Stepwise side-chain swaps in a nanobody against a Rhizobium FCD domain-containing protein

Target, an FCD domain-containing protein from Rhizobium: MAEKEASSESFQIGLKSLLDRHPELRPYVPVASRWTELIETYGDALMAKAKWQSDTSDHEMILDHYVAVCDELEATLLANFRAEGW

Starting nanobody, numbered sequentially along the chain: QVQLQESGGGLVQPGGSLRLSCAASGFNFIFYQMNWVRQAPGEGREWVSSISNDGDEKYYADSVKGRFTIARDNVKNTLYLLMDSLKSDDTAVYYCARSPAVLRHSRRVFLSWGQGTQVTVSS

In silico complex, binder last:
């Protein structure tokens, strides 16, 4: 179903971005499934940020918002991994 | 600094009503989905209600649908929960929670929340 495929794509984008930015997390990938929705939300936020980065109009506040959301979701994910021993 | 401060809880009889408020500061309120989540003694947290950043979409758990109304005032940066026809099962600490307003509703992703306000329904 379209929702299922969108969730899978968002998860892949979120996880890939997290691991690219923090490669030391790669051995901890098996625990990532505990936070599937958080990682999917991170992926969704990253896609939204990319959309607004390409927009040169008066939507600077919207871009700033998605930058902040991506930062907060990344920080939350890192905290979750640290709680597992990272 | 993000701050969420709930108020309006108290002791009420079954069938009674309460209005909870959550004062928000330190972030741009109009960009976030806002949520109510409750936790009864000895239980996990239970999602209660959500409202989209612009207020146009409202969602309720089946257990409260028809009895509770979520609302927000984007001028005053305040979230509300109007609770009618209260039952003993509604006894819990009620938390205001902030979520990202991405393209889809999320009931389980919260960026921050307040200290909570106690609601007790007792005869």
């Amino acid at each position: 179903m379209a929702e299922k495929e969108a969730s899978s794509e968002s998860f892949q984008i979120g996880l890939k971005s997290l691991l690219d930015r923090h490669p030391e997390l790669r051995p901890y990938v098996p625990v990532a499934s505990r936070w599937t929705e958080l990682i999917e939300t991170y992926g969704d936020a990253l896609m939204a940020k990319a959309k607004w980065q390409s927009d040169t109009s008066d939507h600077e506040m919207i871009l700033d918002h998605y930058v902040a959301v991506c930062d907060e979701l990344e920080a939350t994910l890192l905290a979750n991994f640290r709680a597992e021993g990272w | 600094q993000v701050q969420l401060q709930e108020s309006g809880g108290g002791l009420v009889q079954p069938g009674g009503s309460l209005r909870l408020s959550c004062a928000a500061s330190g972030f741009n309120f109009i960009f976030y989905q806002m949520n109510w989540v409750r936790q009864a003694p000895g239980e996990g947290r239970e999602w209660v209600s959500s409202i989209s950043n612009d207020g146009d979409e409202k969602y309720y758990a089946d257990s409260v649908k028809g009895r509770f109304t979520i609302a927000r005032d984007n001028v005053k940066n305040t979230l509300y929960l109007l609770m009618d026809s209260l039952k003993s099962d509604d006894t819990a600490v009620y938390y205001c929670a902030r979520s990202p307003a991405v393209l889809r509703h999320s009931r389980r992703v919260f960026l921050s929340w307040g200290q909570g306000t106690q609601v007790t329904v007792s005869s």

All structures and effects are computed, not measured, and each effect comes from comparing predicted interfaces.

Step 1. The binder takes Q33R in CDR1 and A101G in CDR3. Q33 has no stable target contact, and A101 only grazes target Y66. Predicted binding under the pair is preserved, and the starting design remains the baseline. Neither new residue engages the target. Binder L103 gains packing against target A45 and Y66, which may offset binder V102 leaving target D44 and A45.

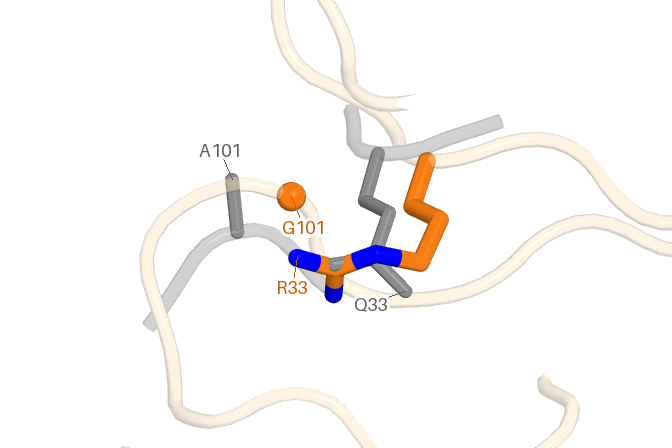
Q33R and A101G, with old side chains gray and new ones orange; target residues, blue in other close-ups, are too distant to draw. Each close-up shows one of several predicted models, with close polar atoms joined by dashes; the text goes by what most predictions agree on, which may be fewer bonds.

Step 2. A101S adds a hydroxyl to the alanine that grazes target Y66. With it installed, the binder is expected to prove equivalent, and the swap is not kept. S101 makes no lasting contact, suggesting that this side chain contributes little.

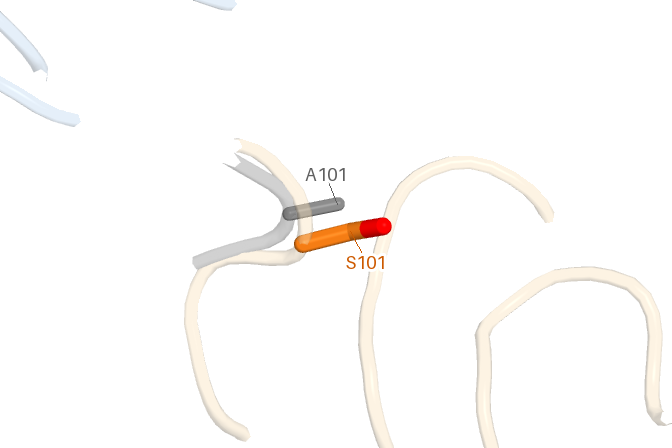
A101S, with no target residue near enough to draw.

Step 3. V102T and L111S make two CDR3 residues polar. V102 rests against target D44 and A45, and L111 against target E72 and L73. By the model's reckoning, the variant is a far weaker binder than the baseline. It cannot be placed reliably on the target. Lost hydrophobic packing is a plausible cause, but the two swaps cannot be separated.

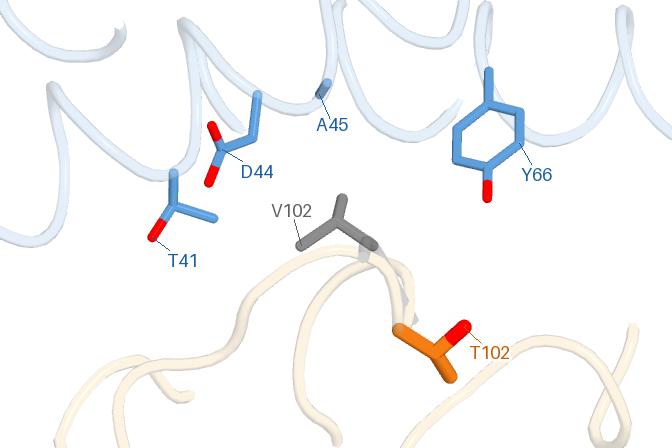
V102T with target T41, D44, A45 and Y66.

Step 4. L111K replaces the leucine lying against target E72 and L73. This swap is expected to weaken the complex greatly. No dependable binding geometry emerges. Although lysine could in principle pair with target E72, the site probably needs a nonpolar partner for target L73.

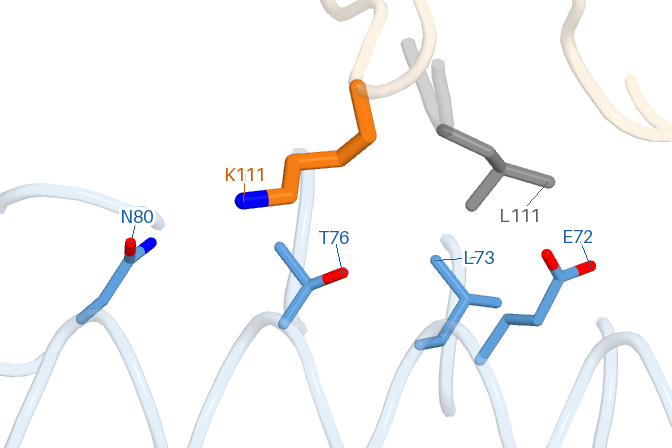
L111K overlaid on the earlier pose, with target E72, L73, T76 and N80.

Step 5. Y32L replaces a CDR1 ring that contacts target H65 and V69. Predicted binding under Y32L is impaired. L32 reaches only target H65, while binder V102 loses target D44 and binder L111 loses target E72. Leucine appears unable to span the surface that the ring covers.

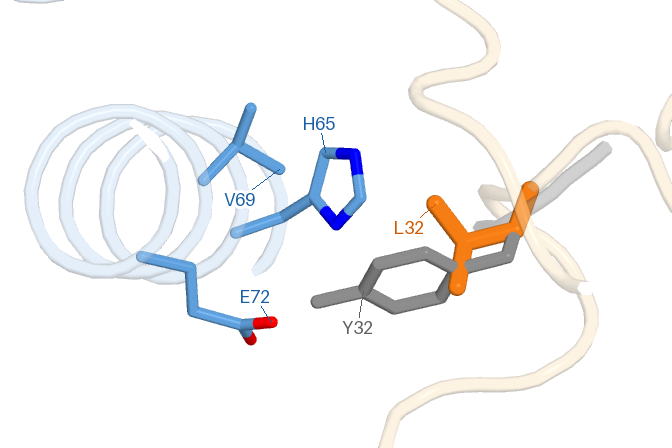
Y32L with target H65, V69 and E72.

Step 6. V109R changes a CDR3 valine nestled against target E37, L38 and T41. With V109R installed, the binder is predicted to prove far inferior. The model finds no convincing placement, perhaps because a long, charged side chain cannot fit a site suited to valine, despite the acidic surroundings.

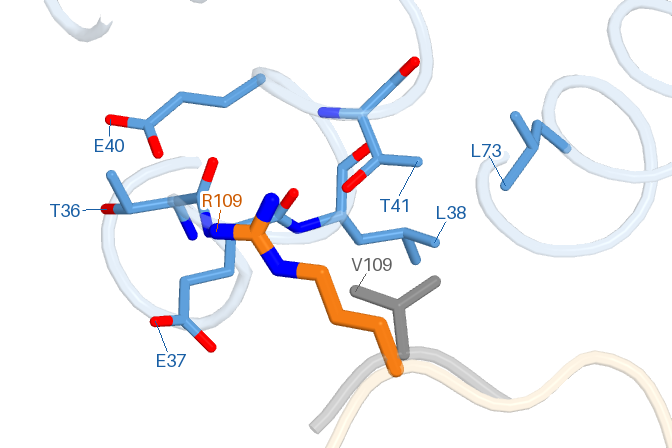
V109R overlaid on the earlier pose, with target residues including E37, L38 and T41.

Step 7. V102Y puts an aromatic ring in place of the valine touching target D44 and A45. By the model's reckoning, the variant is about as good a binder as the baseline, which stands. Y102 only brushes target Y66. New contacts elsewhere may compensate: binder L103 meets target A45, and binder H105 lies against target E37 and hydrogen-bonds to target E40.

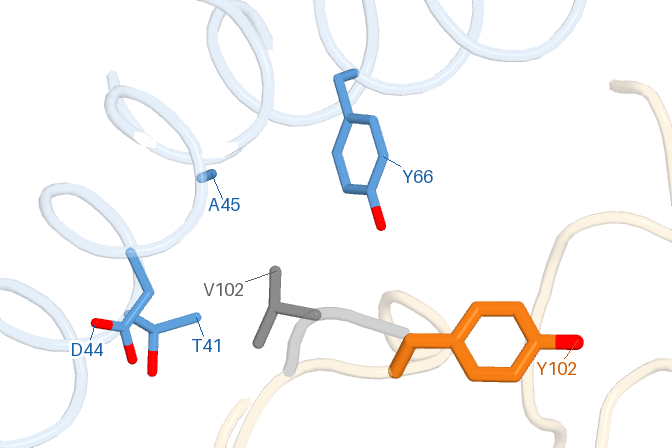
V102Y with target T41, D44, A45 and Y66.

Step 8. Y32G removes the side chain that covers target H65 and V69. The swap is expected to weaken the complex. G32 has no stable contact. Binder L111 now reaches target V69, but this apparently does not make up for the missing ring.

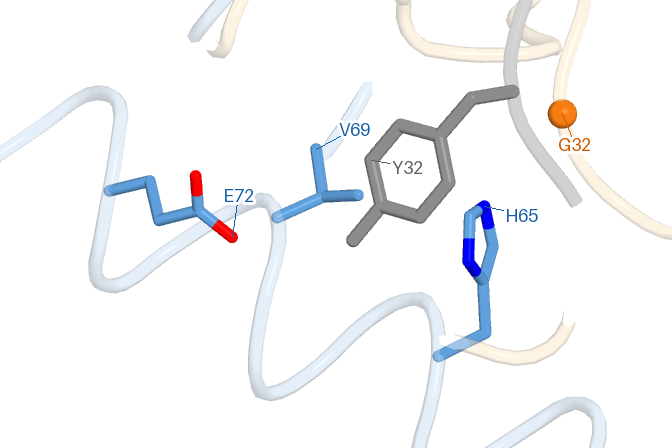
Y32G with target H65, V69 and E72.

Step 9. S106G changes a CDR3 serine that has no lasting target contact. Predicted binding under S106G is improved, and the variant becomes the baseline. G106 only grazes target E37, but its neighbors change partners. Binder R104 gains a hydrogen bond to target S7, and binder R107 gains packing with target E37 and a salt bridge to target E40. Binder R108 loses its salt bridge to target E37, and binder V109 loses target T41. Glycine's backbone freedom may let the loop settle more favorably.

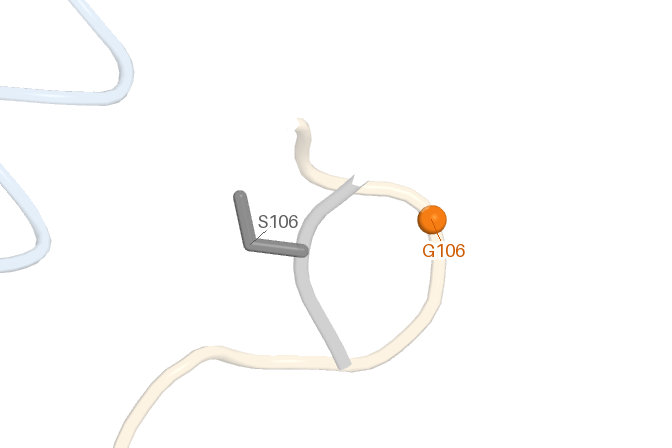
S106G with the old binder overlaid on the new pose and no target residue near enough to draw.

Step 10. L111F enlarges the leucine that meets target E72 and L73. With it installed, the binder is expected to prove far inferior to the new baseline. F111 retains both contacts, while binder V109 loses target E37. These changes hardly explain so large an effect, although the rigid ring may fit poorly.

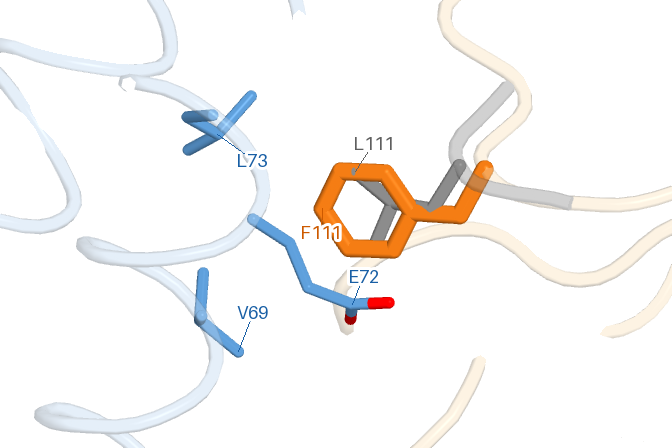
L111F with target V69, E72 and L73.

Step 11. R107K and V109P are made together. R107 hydrogen-bonds to target S7, lies against target E37 and forms a salt bridge with target E40, while V109 touches target E37 and L38. By the model's reckoning, this variant binds far more weakly than the baseline. Its position on the target is uncertain. Proline may distort the loop, or lysine may fail to reproduce arginine's contacts.

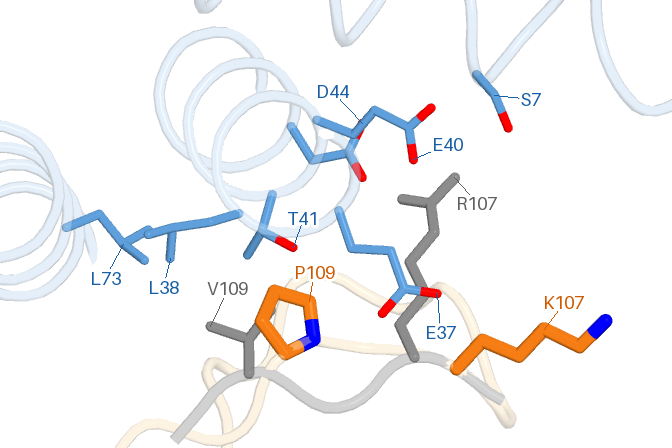
R107K and V109P with target residues including S7, E37, L38 and E40.

Step 12. P100A and R104S both alter CDR3. P100 sits against target V69, and R104 makes hydrogen bonds to target S7 and S10 and a salt bridge to target D44. The pair is expected to weaken the complex greatly. A100 only skims target V69, and S104 has no stable partner. The loss of arginine's polar network, of proline's rigidity and packing, or of both could be responsible.

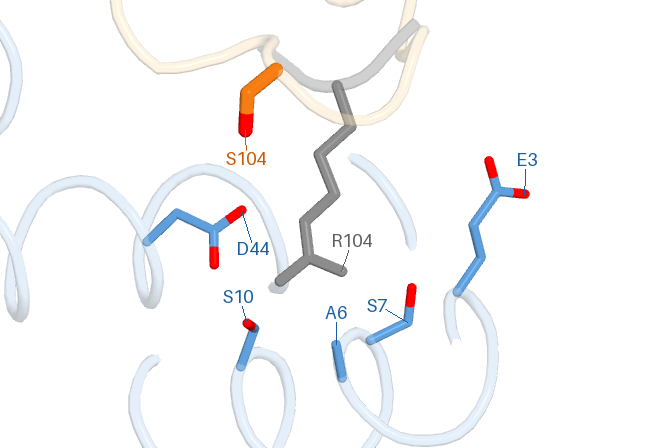
R104S with target E3, A6, S7, S10 and D44.

Step 13. R107G and V109G remove two side chains, the first contacting target S7, E37 and E40, the second target E37 and L38. Predicted binding under the pair is severely impaired. No reliable arrangement of the complex results. Two further glycines probably cost packing and leave the loop too mobile, though neither swap is tested alone.

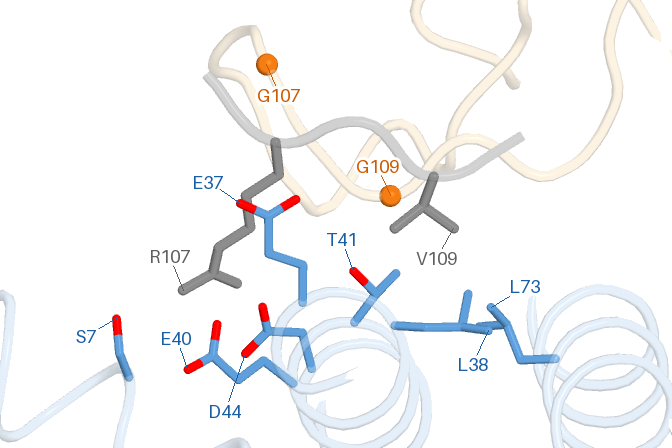
R107G and V109G with target residues including S7, E37, L38 and E40.

Step 14. Y32D places a short acid where the ring meets target H65 and V69. With Y32D installed, the binder is predicted to prove inferior. D32 scarcely reaches target H65, and binder P100 loses its packing with target V69. Like leucine and glycine, aspartate presumably offers too little surface to cover this patch.

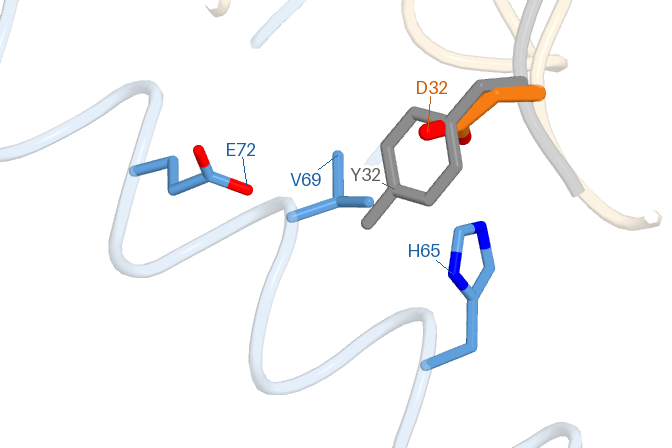
Y32D with target H65, V69 and E72.

Step 15. Y32F removes the hydroxyl from the same tyrosine at target H65 and V69. By the model's reckoning, the variant binds about as well as the baseline, and tyrosine is retained. F32 keeps both contacts, although binder P100 again loses target V69. Taken together, the swaps here suggest that the ring matters and the hydroxyl is dispensable.

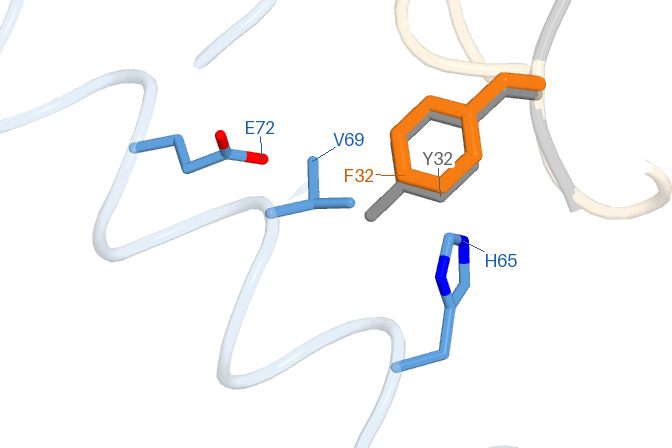
Y32F with target H65, V69 and E72.

Step 16. V102L lengthens a valine that, in the current baseline, touches target A45 and Y66. The swap is expected to strengthen the complex and is carried forward. L102 holds both contacts and adds target D44. Leucine seems to fill this site better than valine, whereas the bulkier tyrosine, tried on the starting design, makes little contact.

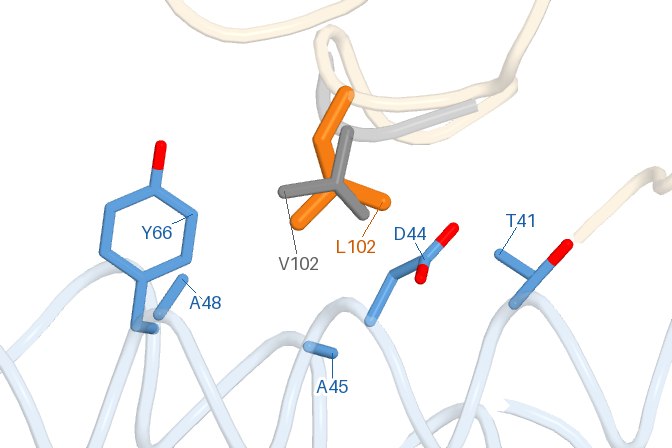
V102L with target T41, D44, A45, A48 and Y66.

Step 17. F31Y adds a hydroxyl to the CDR1 ring resting on target M61 and H65. Predicted binding under F31Y is preserved, and the baseline keeps phenylalanine. Y31 contacts target H65 but no longer target M61, which suggests some tolerance in this part of the interface.

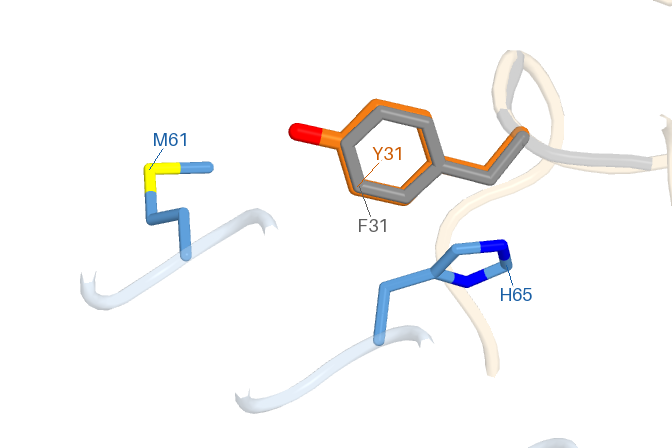
F31Y with target M61 and H65.

Step 18. H105P and R107Y flank binder G106. H105 has no stable contact, while R107 now lies against target E37 and E40 and forms salt bridges with target E40 and D44. With both swaps installed, the binder is predicted to prove superior and becomes the baseline. Y107 keeps the packing and hydrogen-bonds to target E40, while P105 stays clear of the target. The ring may cover the glutamate side chains well, and proline may steady the loop, but neither swap can be credited alone.

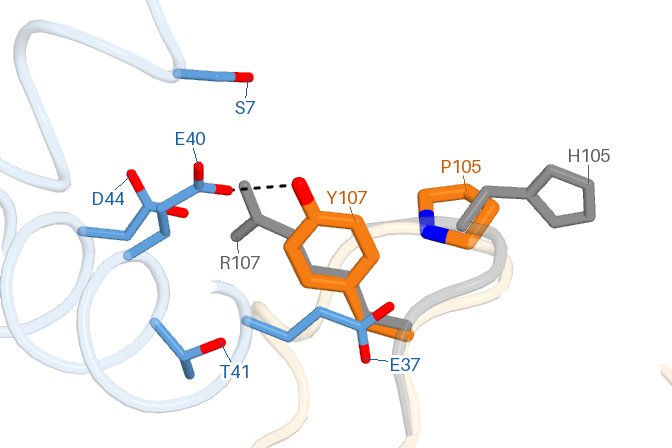
H105P and R107Y with target S7, E37, E40, T41 and D44.

The best design overall carries V102L, H105P, S106G and R107Y. Its interface is modelled with confidence, and its predicted binding is far better than that of the starting nanobody.

Final sequence: QVQLQESGGGLVQPGGSLRLSCAASGFNFIFYQMNWVRQAPGEGREWVSSISNDGDEKYYADSVKGRFTIARDNVKNTLYLLMDSLKSDDTAVYYCARSPALLRPGYRVFLSWGQGTQVTVSS

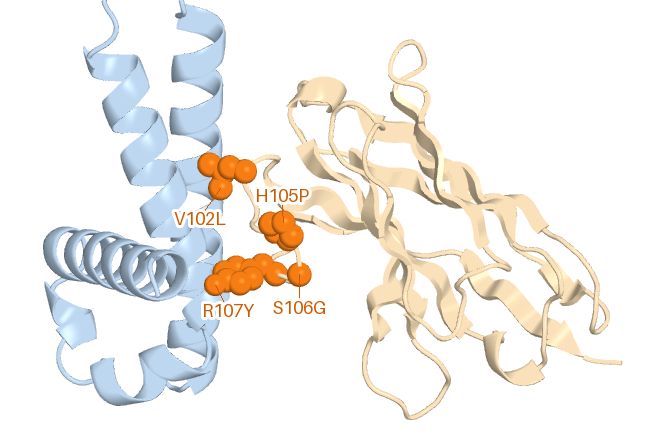
The final complex, with the target pale blue, the binder pale orange and side chains that differ from the start as orange spheres.

The predictions favor a binder that covers the target's helices with closely fitting nonpolar side chains. In CDR1, this means tyrosine or phenylalanine at 32, across target H65 and V69, with either ring also acceptable at 31. In CDR3, it means leucine at 102 against target D44, A45 and Y66, valine at 109 against target E37 and L38, and leucine at 111 against target E72 and L73. Binder P100 and L103 add packing with target V69 and T41, respectively.

Polar contacts accompany this packing in the favored design, although their separate contributions are untested. Binder R98 pairs with target E72, and binder R104 links target S7, S10, E40 and D44. Binder Y107 hydrogen-bonds to target E40, and binder R108 makes a backbone hydrogen bond with target E37. Glycine at binder position 106 is favored despite minimal contact, probably for loop shape, as is the combination of P105 and Y107.

The predictions argue against nonaromatic residues at binder position 32, arginine at 109, and lysine or phenylalanine at 111. They also disfavor the paired swaps tried at 102 and 111, at 100 and 104, and at 107 and 109. At 109 and 111, fit appears to matter more than matching the target's nearby negative charge.